# Fitting a nanobody to an acylphosphatase surface

The site on this acylphosphatase from Synergistales poses a problem of mixed chemistry. Its helices, strands and loops place leucines beside charged groups, so a binder must cover nonpolar surface while compensating polar atoms for the water they lose. All structures and outcomes here come from computation, and none is measured in an experiment.

Target sequence: MGRPYEGPVLTAGRQKLLVEGRVQGVGYRRWAASCALSLGLAGWVRNLPSGAVEVQARGDTQALQKLKSLLEKGPPASRVSRVTALESPPGGEEKSFSIKYD

Starting nanobody: QGQLVESGGGLVQPGGSLRLSCADAGDGFSDYVFAWYRQAPGKERELVARISTIDFKLYADFVKGRFTISRDNAKSTLYLQMNSLKPEDTAMYYCARQRRDNYLGWYWGQGTRVTVSA

Numbering is sequential along each chain, without an antibody scheme. Each candidate edits the parent sequence, meaning the best nanobody so far, and is compared with it. The starting nanobody has no reliably predicted binding position.

## The CDR3 and CDR2 binding loops

Y103V/L104F is predicted to strengthen binding greatly and becomes the parent sequence. A defined complex appears: binder V103 rests against target G40, L41, A42 and K95, forming a backbone hydrogen bond with K95, while binder F104 covers target V9, A42, R58 and G59. A compact branch beside a flat ring plausibly suits this patch, though the edits share the credit.

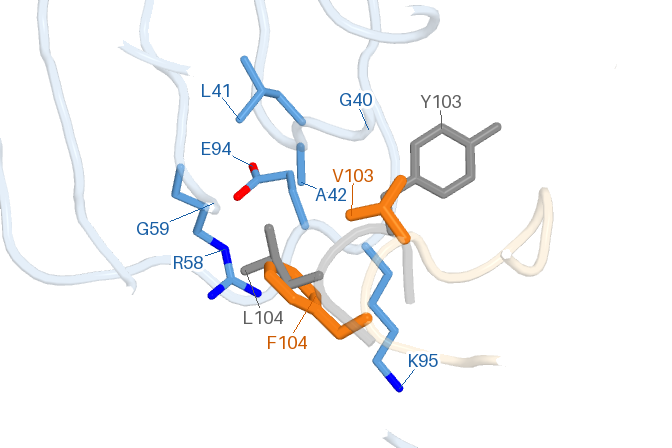
Y103V/L104F near target G40, A42, R58 and K95, with old side chains gray, new ones orange and target residues blue. Throughout, dashed lines are the polar contacts of just the one model drawn; the text goes by what most predictions agree on, which may be fewer bonds.

S52R/F56R is strongly disfavored by the calculation. In the parent sequence both positions touch target L39, and binder F56 also reaches target K66. The candidate cannot be placed reliably, perhaps because long cations suit neither leucine nor lysine.

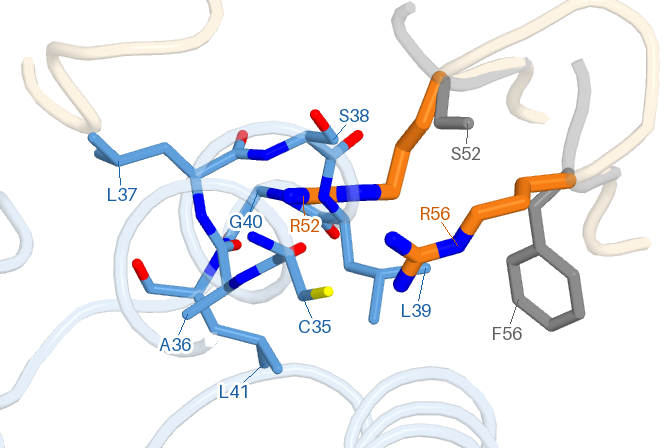
S52R/F56R overlaid on the parent pose, near target S38 and L39.

Q98A/V103S is predicted to be very damaging. Binder Q98 only grazes target G40, whereas binder V103 packs across it and its neighbors. Shrinking both probably removes useful packing, and no dependable complex remains.

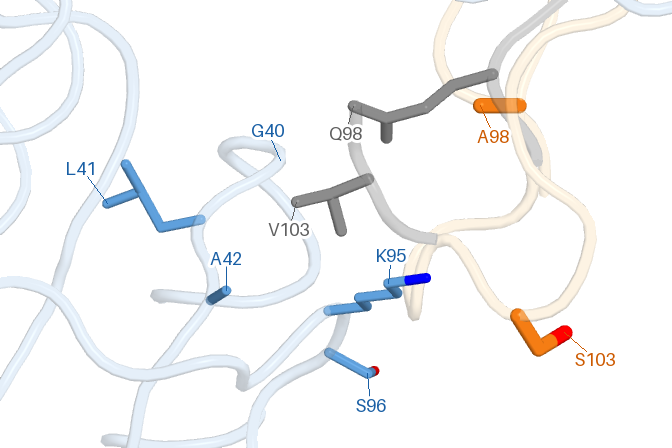
Q98A/V103S overlaid on the parent pose, near target G40, A42 and K95.

R50Q/R100S is much less likely to bind, by the model. Binder R50 hydrogen-bonds to the target L39 backbone, while binder R100 merely brushes target S96. Without them the placement becomes uncertain, possibly because glutamine cannot reach that backbone.

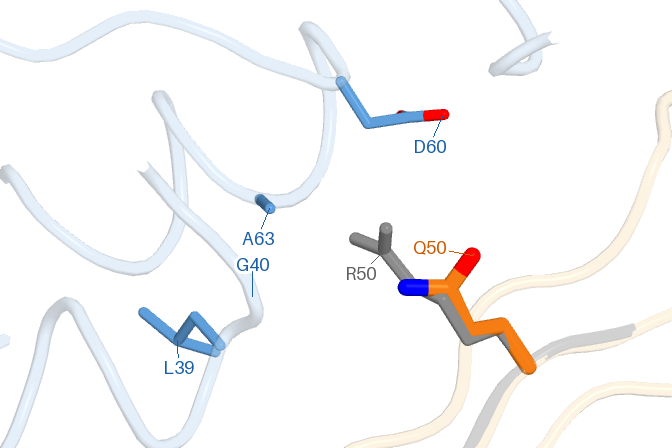
R50Q overlaid on the parent pose, near target L39, G40 and D60.

## The target's N-terminal loop and the patch around its D60

G105L/W106Y is predicted to be advantageous and is carried forward. Binder L105 meets target E6 where glycine has no stable contact, and binder Y106 settles against target G7, which tryptophan only skims. This packing may outweigh the loss of binder V103's packing with target L41 and K95, and of binder W108's hydrogen bond to target Y5.

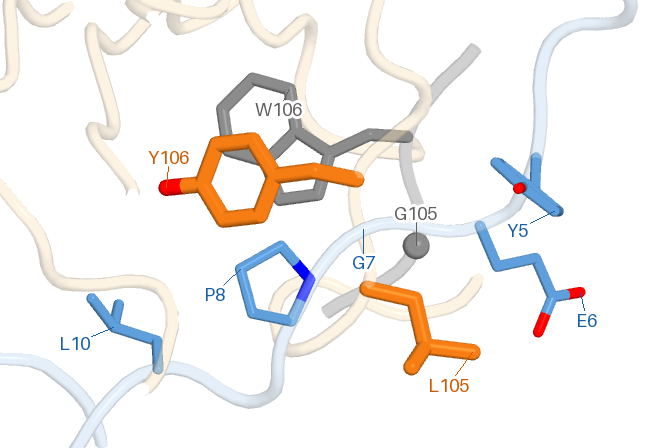
G105L/W106Y beside target Y5, E6 and G7.

F34Y/L58S is favored by the calculation and joins the parent sequence. Binder position 34 makes no lasting contact either way. At 58, leucine lies against target D60 and Q62, whereas serine hydrogen-bonds to D60 and still touches Q62, plausibly a better polar match. Binder R50 and Q98 gain bonds to the target G40 backbone and binder F56 reaches target A63, although binder T53 loses a bond to target S38.

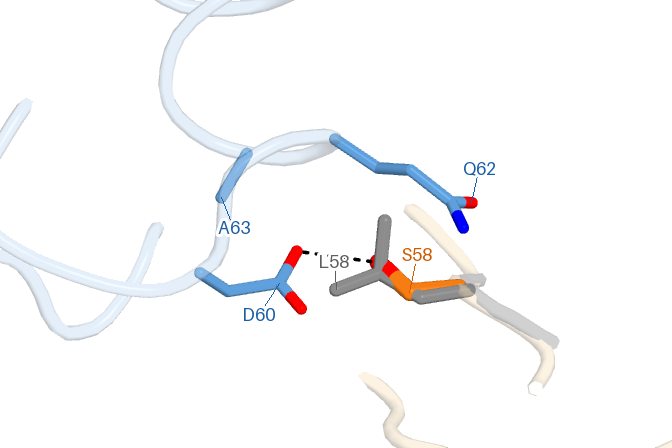
L58S beside target D60, Q62 and A63.

## The helix end at target L39 and its surroundings

S52Q/Y59T is predicted to weaken binding sharply. Binder Q52 adds target S38 to its L39 contact, but binder T59 loses the backbone hydrogen bond to target Q62. Bonds from binder R50 to target G40 and binder S58 to target D60 also disappear, suggesting a poorly seated CDR2.

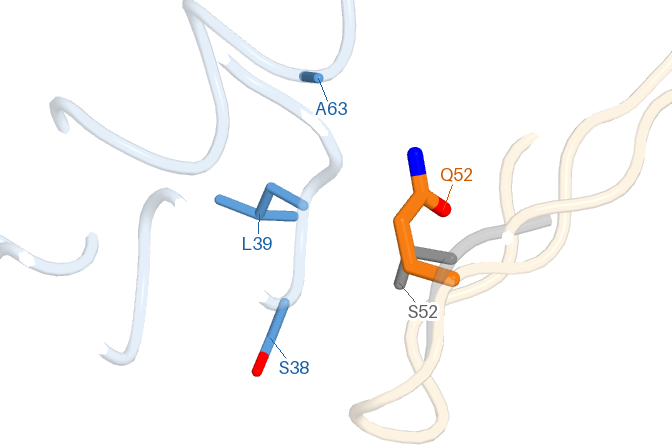
S52Q beside target S38, L39 and A63.

R50M/N102E is heavily disfavored by the calculation. Methionine retains contact with target D60 but cannot donate arginine's hydrogen bonds to the target L39 and G40 backbone, a likely cost. Binder position 102 touches target K95 before and after.

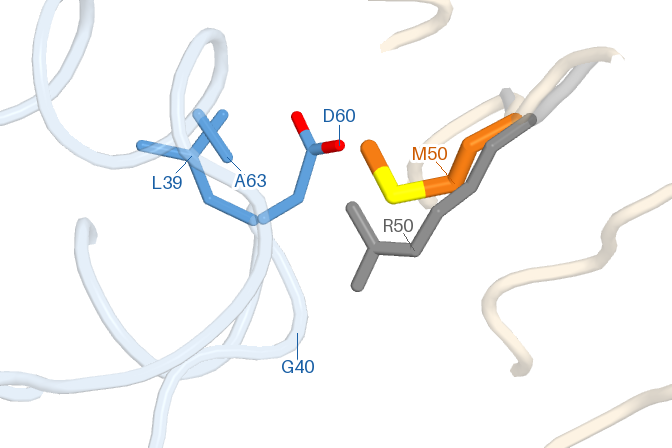
R50M beside target L39, G40 and D60.

T53N/L105H makes binding far less likely, by the model. Binder N53 keeps the backbone pairing with target S38, but binder H105 scarcely reaches target E6, and binder Q98 stops packing against target G40. Looser CDR3 packing may be responsible.

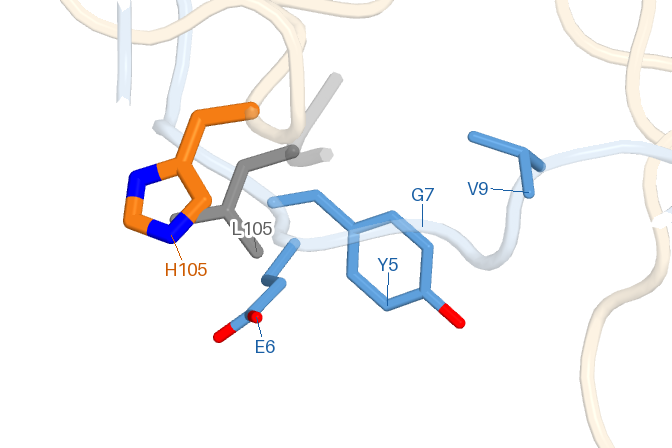
L105H beside target Y5, E6 and G7.

For S52I/Y106H, the predicted damage is large. Binder S52 sits against target L39, while binder Y106 only brushes target Y5 and G7. The candidate has no trustworthy placement, perhaps because isoleucine crowds a space that fits serine.

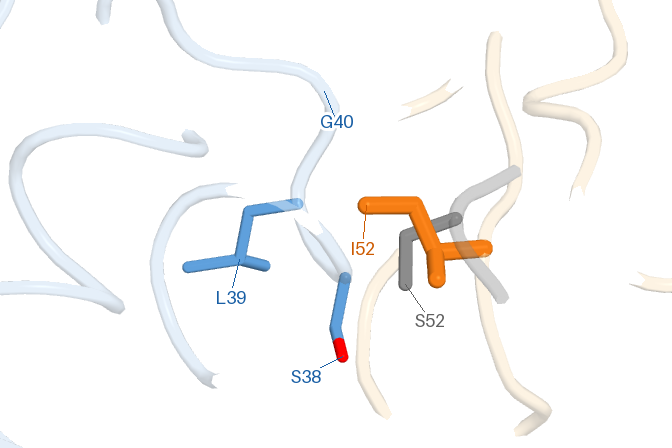
S52I overlaid on the parent pose, near target S38, L39 and G40.

T53N/F104L is predicted to weaken binding. Binder L104 still meets target A42 and R58, but the nanobody shifts and binder N53 loses its bonds to target S38. Since asparagine keeps the backbone pairing in T53N/L105H, removing the ring may contribute to the shift.

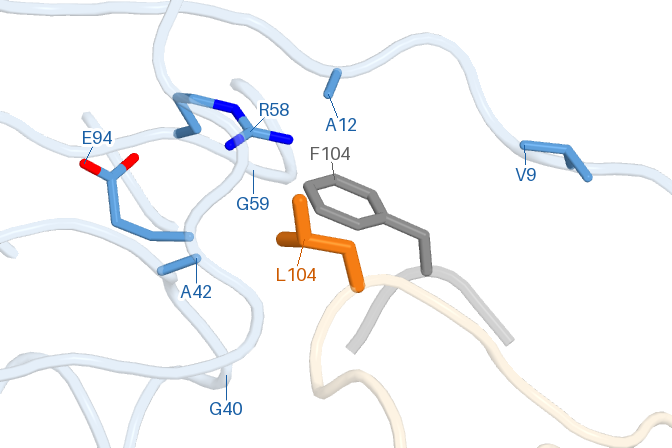
F104L beside target V9, A42 and R58.

V33N/D101T is disfavored by the calculation. Both positions remain marginal, near target L39 and K95 respectively. The cost may be indirect, since binder R50 loses its bonds to the target backbone and binder S52 leaves target L39.

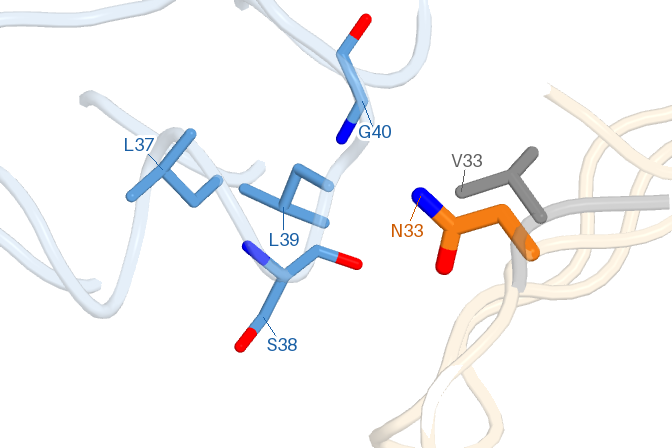
V33N beside target L37, S38, L39 and G40.

With S52I/F56Y, predicted binding weakens greatly. Binder S52 touches target L39, and binder F56 nestles among target L39, Q62, A63 and K66. The candidate lacks a reliable pose, and either isoleucine's bulk or tyrosine's hydroxyl could be at fault.

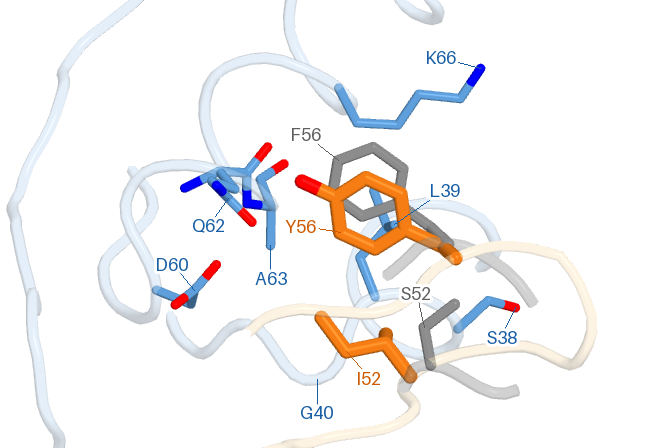
S52I/F56Y near target L39, Q62, A63 and K66.

## Polar contacts and the interface rim

S58Q/R99Y is less likely to bind, by the model. Binder Q58 preserves serine's contacts with target D60 and Q62, and binder Y99 newly reaches target P4. However, binder Q98 releases target G40 and binder F56 leaves target A63, which may outweigh that gain.

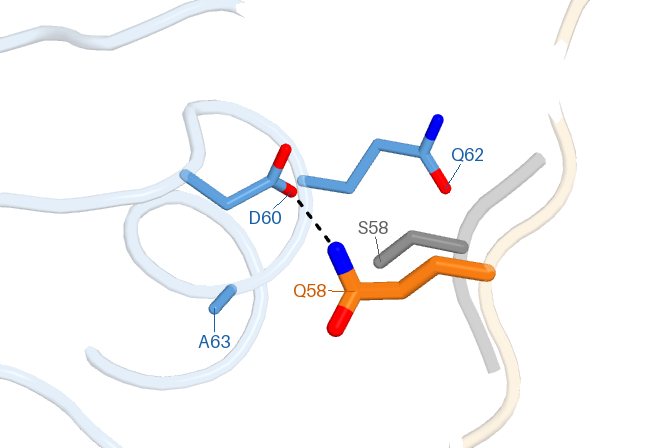
S58Q beside target D60, Q62 and A63.

R50K/T53Y is predicted to be severely damaging. Binder Y53 keeps its bonds to target S38 and adds packing there and on target L37, but binder K50 makes none of arginine's backbone bonds. Positive charge alone appears insufficient.

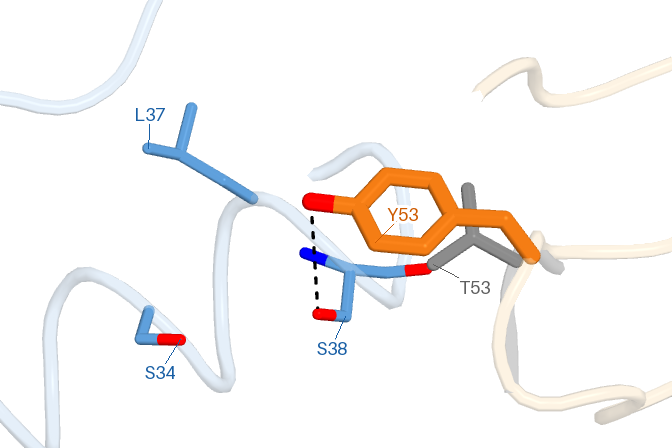
T53Y beside target S34, L37 and S38.

F56R/S58K is strongly disfavored by the calculation. It removes the ring against target L39 and the hydroxyl bonded to target D60, leaving no convincing complex. Any attraction to that aspartate apparently fails to compensate.

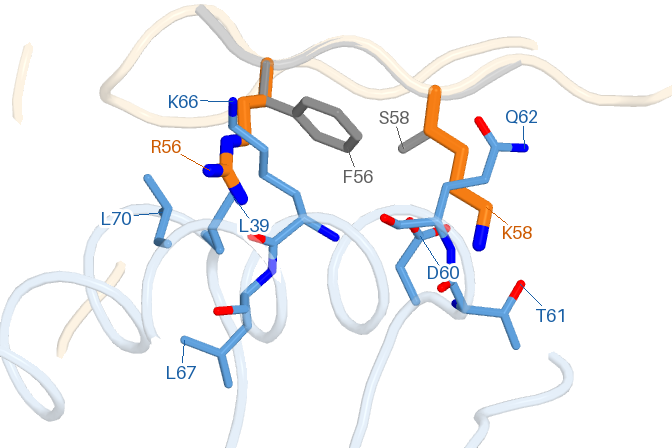
F56R/S58K overlaid on the parent pose, near target L39, D60 and K66.

R50H/S58R is predicted to be damaging. Binder R58 forms a salt bridge with target D60 and a hydrogen bond to target Q62, but binder H50 loses the bonds to target L39 and G40. Binder Y59 and Q98 lose hydrogen bonds too, so the new charge pair seems a poor trade.

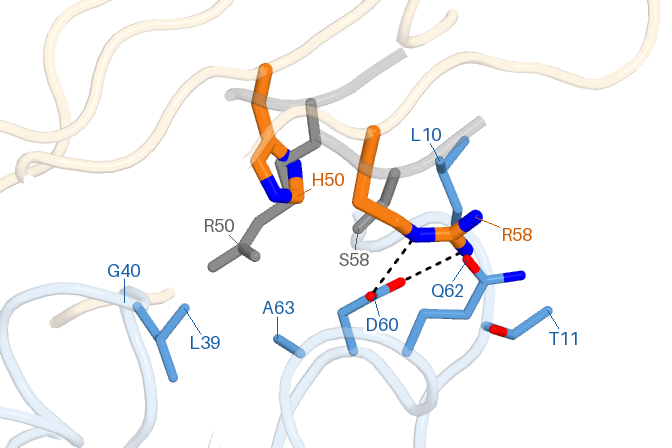
R50H/S58R near target L39, G40, D60 and Q62.

D101E/Y106L is predicted to be tolerated, with essentially no change, and the parent sequence stays. Binder position 101 still only grazes the target around K95. Binder L106 gains a backbone hydrogen bond with target Y5, perhaps offsetting binder Q98's lost packing against target G40.

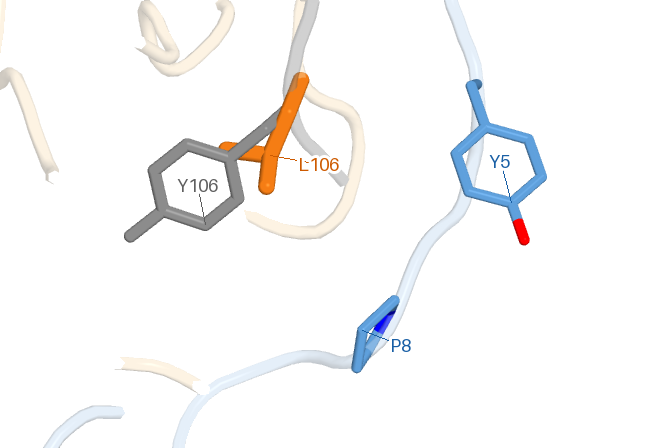
Y106L beside target Y5 and P8.

R50L/T53S is far less likely to bind, by the model. Binder S53 retains threonine's bonds to target S38, whereas binder L50 just brushes target L10. Losing arginine's hydrogen bonds is the likelier cause, and binder R45 also comes near the like-charged target R3.

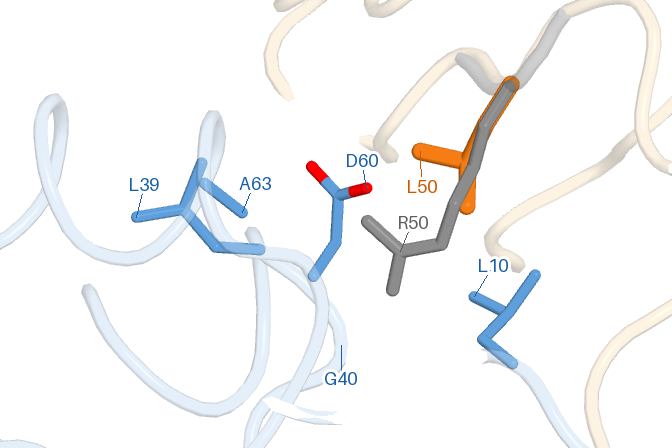
R50L near target L10, L39, G40 and D60.

## What this surface asks of a binder

The best design carries F34Y/L58S/Y103V/L104F/G105L/W106Y. The calculation favors it strongly over the start, with moderate confidence in its interface.

Final sequence: QGQLVESGGGLVQPGGSLRLSCADAGDGFSDYVYAWYRQAPGKERELVARISTIDFKSYADFVKGRFTISRDNAKSTLYLQMNSLKPEDTAMYYCARQRRDNVFLYYWGQGTRVTVSA

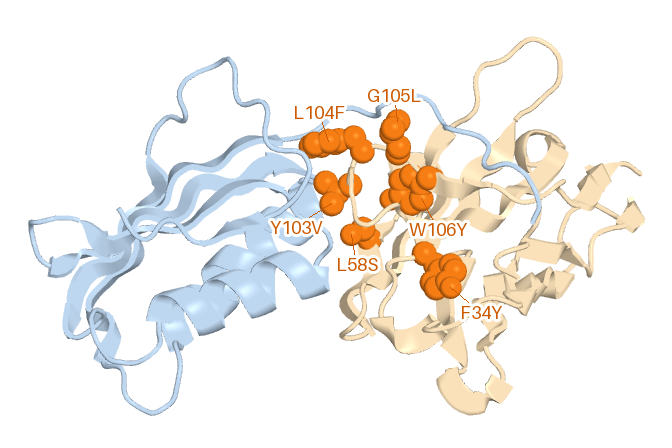
The final complex, with the target pale blue, the binder pale orange and side chains that differ from the start as orange spheres.

The predictions favor a binder that satisfies the backbone at the target's helix end: binder R50 bonds to target L39 and G40, binder Q98 to target G40, and binder T53 to target S38. Every candidate replacing R50 fares worse, suggesting a need for arginine's reach and multiple donors. Nearby, the model prefers a small serine at binder 52 and phenylalanine at 56 against target L39, with a small polar residue at binder 58 facing target D60.

In CDR3, the predictions favor nonpolar side chains: binder V103 and F104 around target A42, and binder L105 against target E6. Binder positions 101 and 106 appear more permissive.

The calculations argue against enlarging binder 52, adding charge at 56, or gaining peripheral contacts at the expense of bonds to the target backbone. Because every candidate pairs two edits, each single-position preference remains an inference.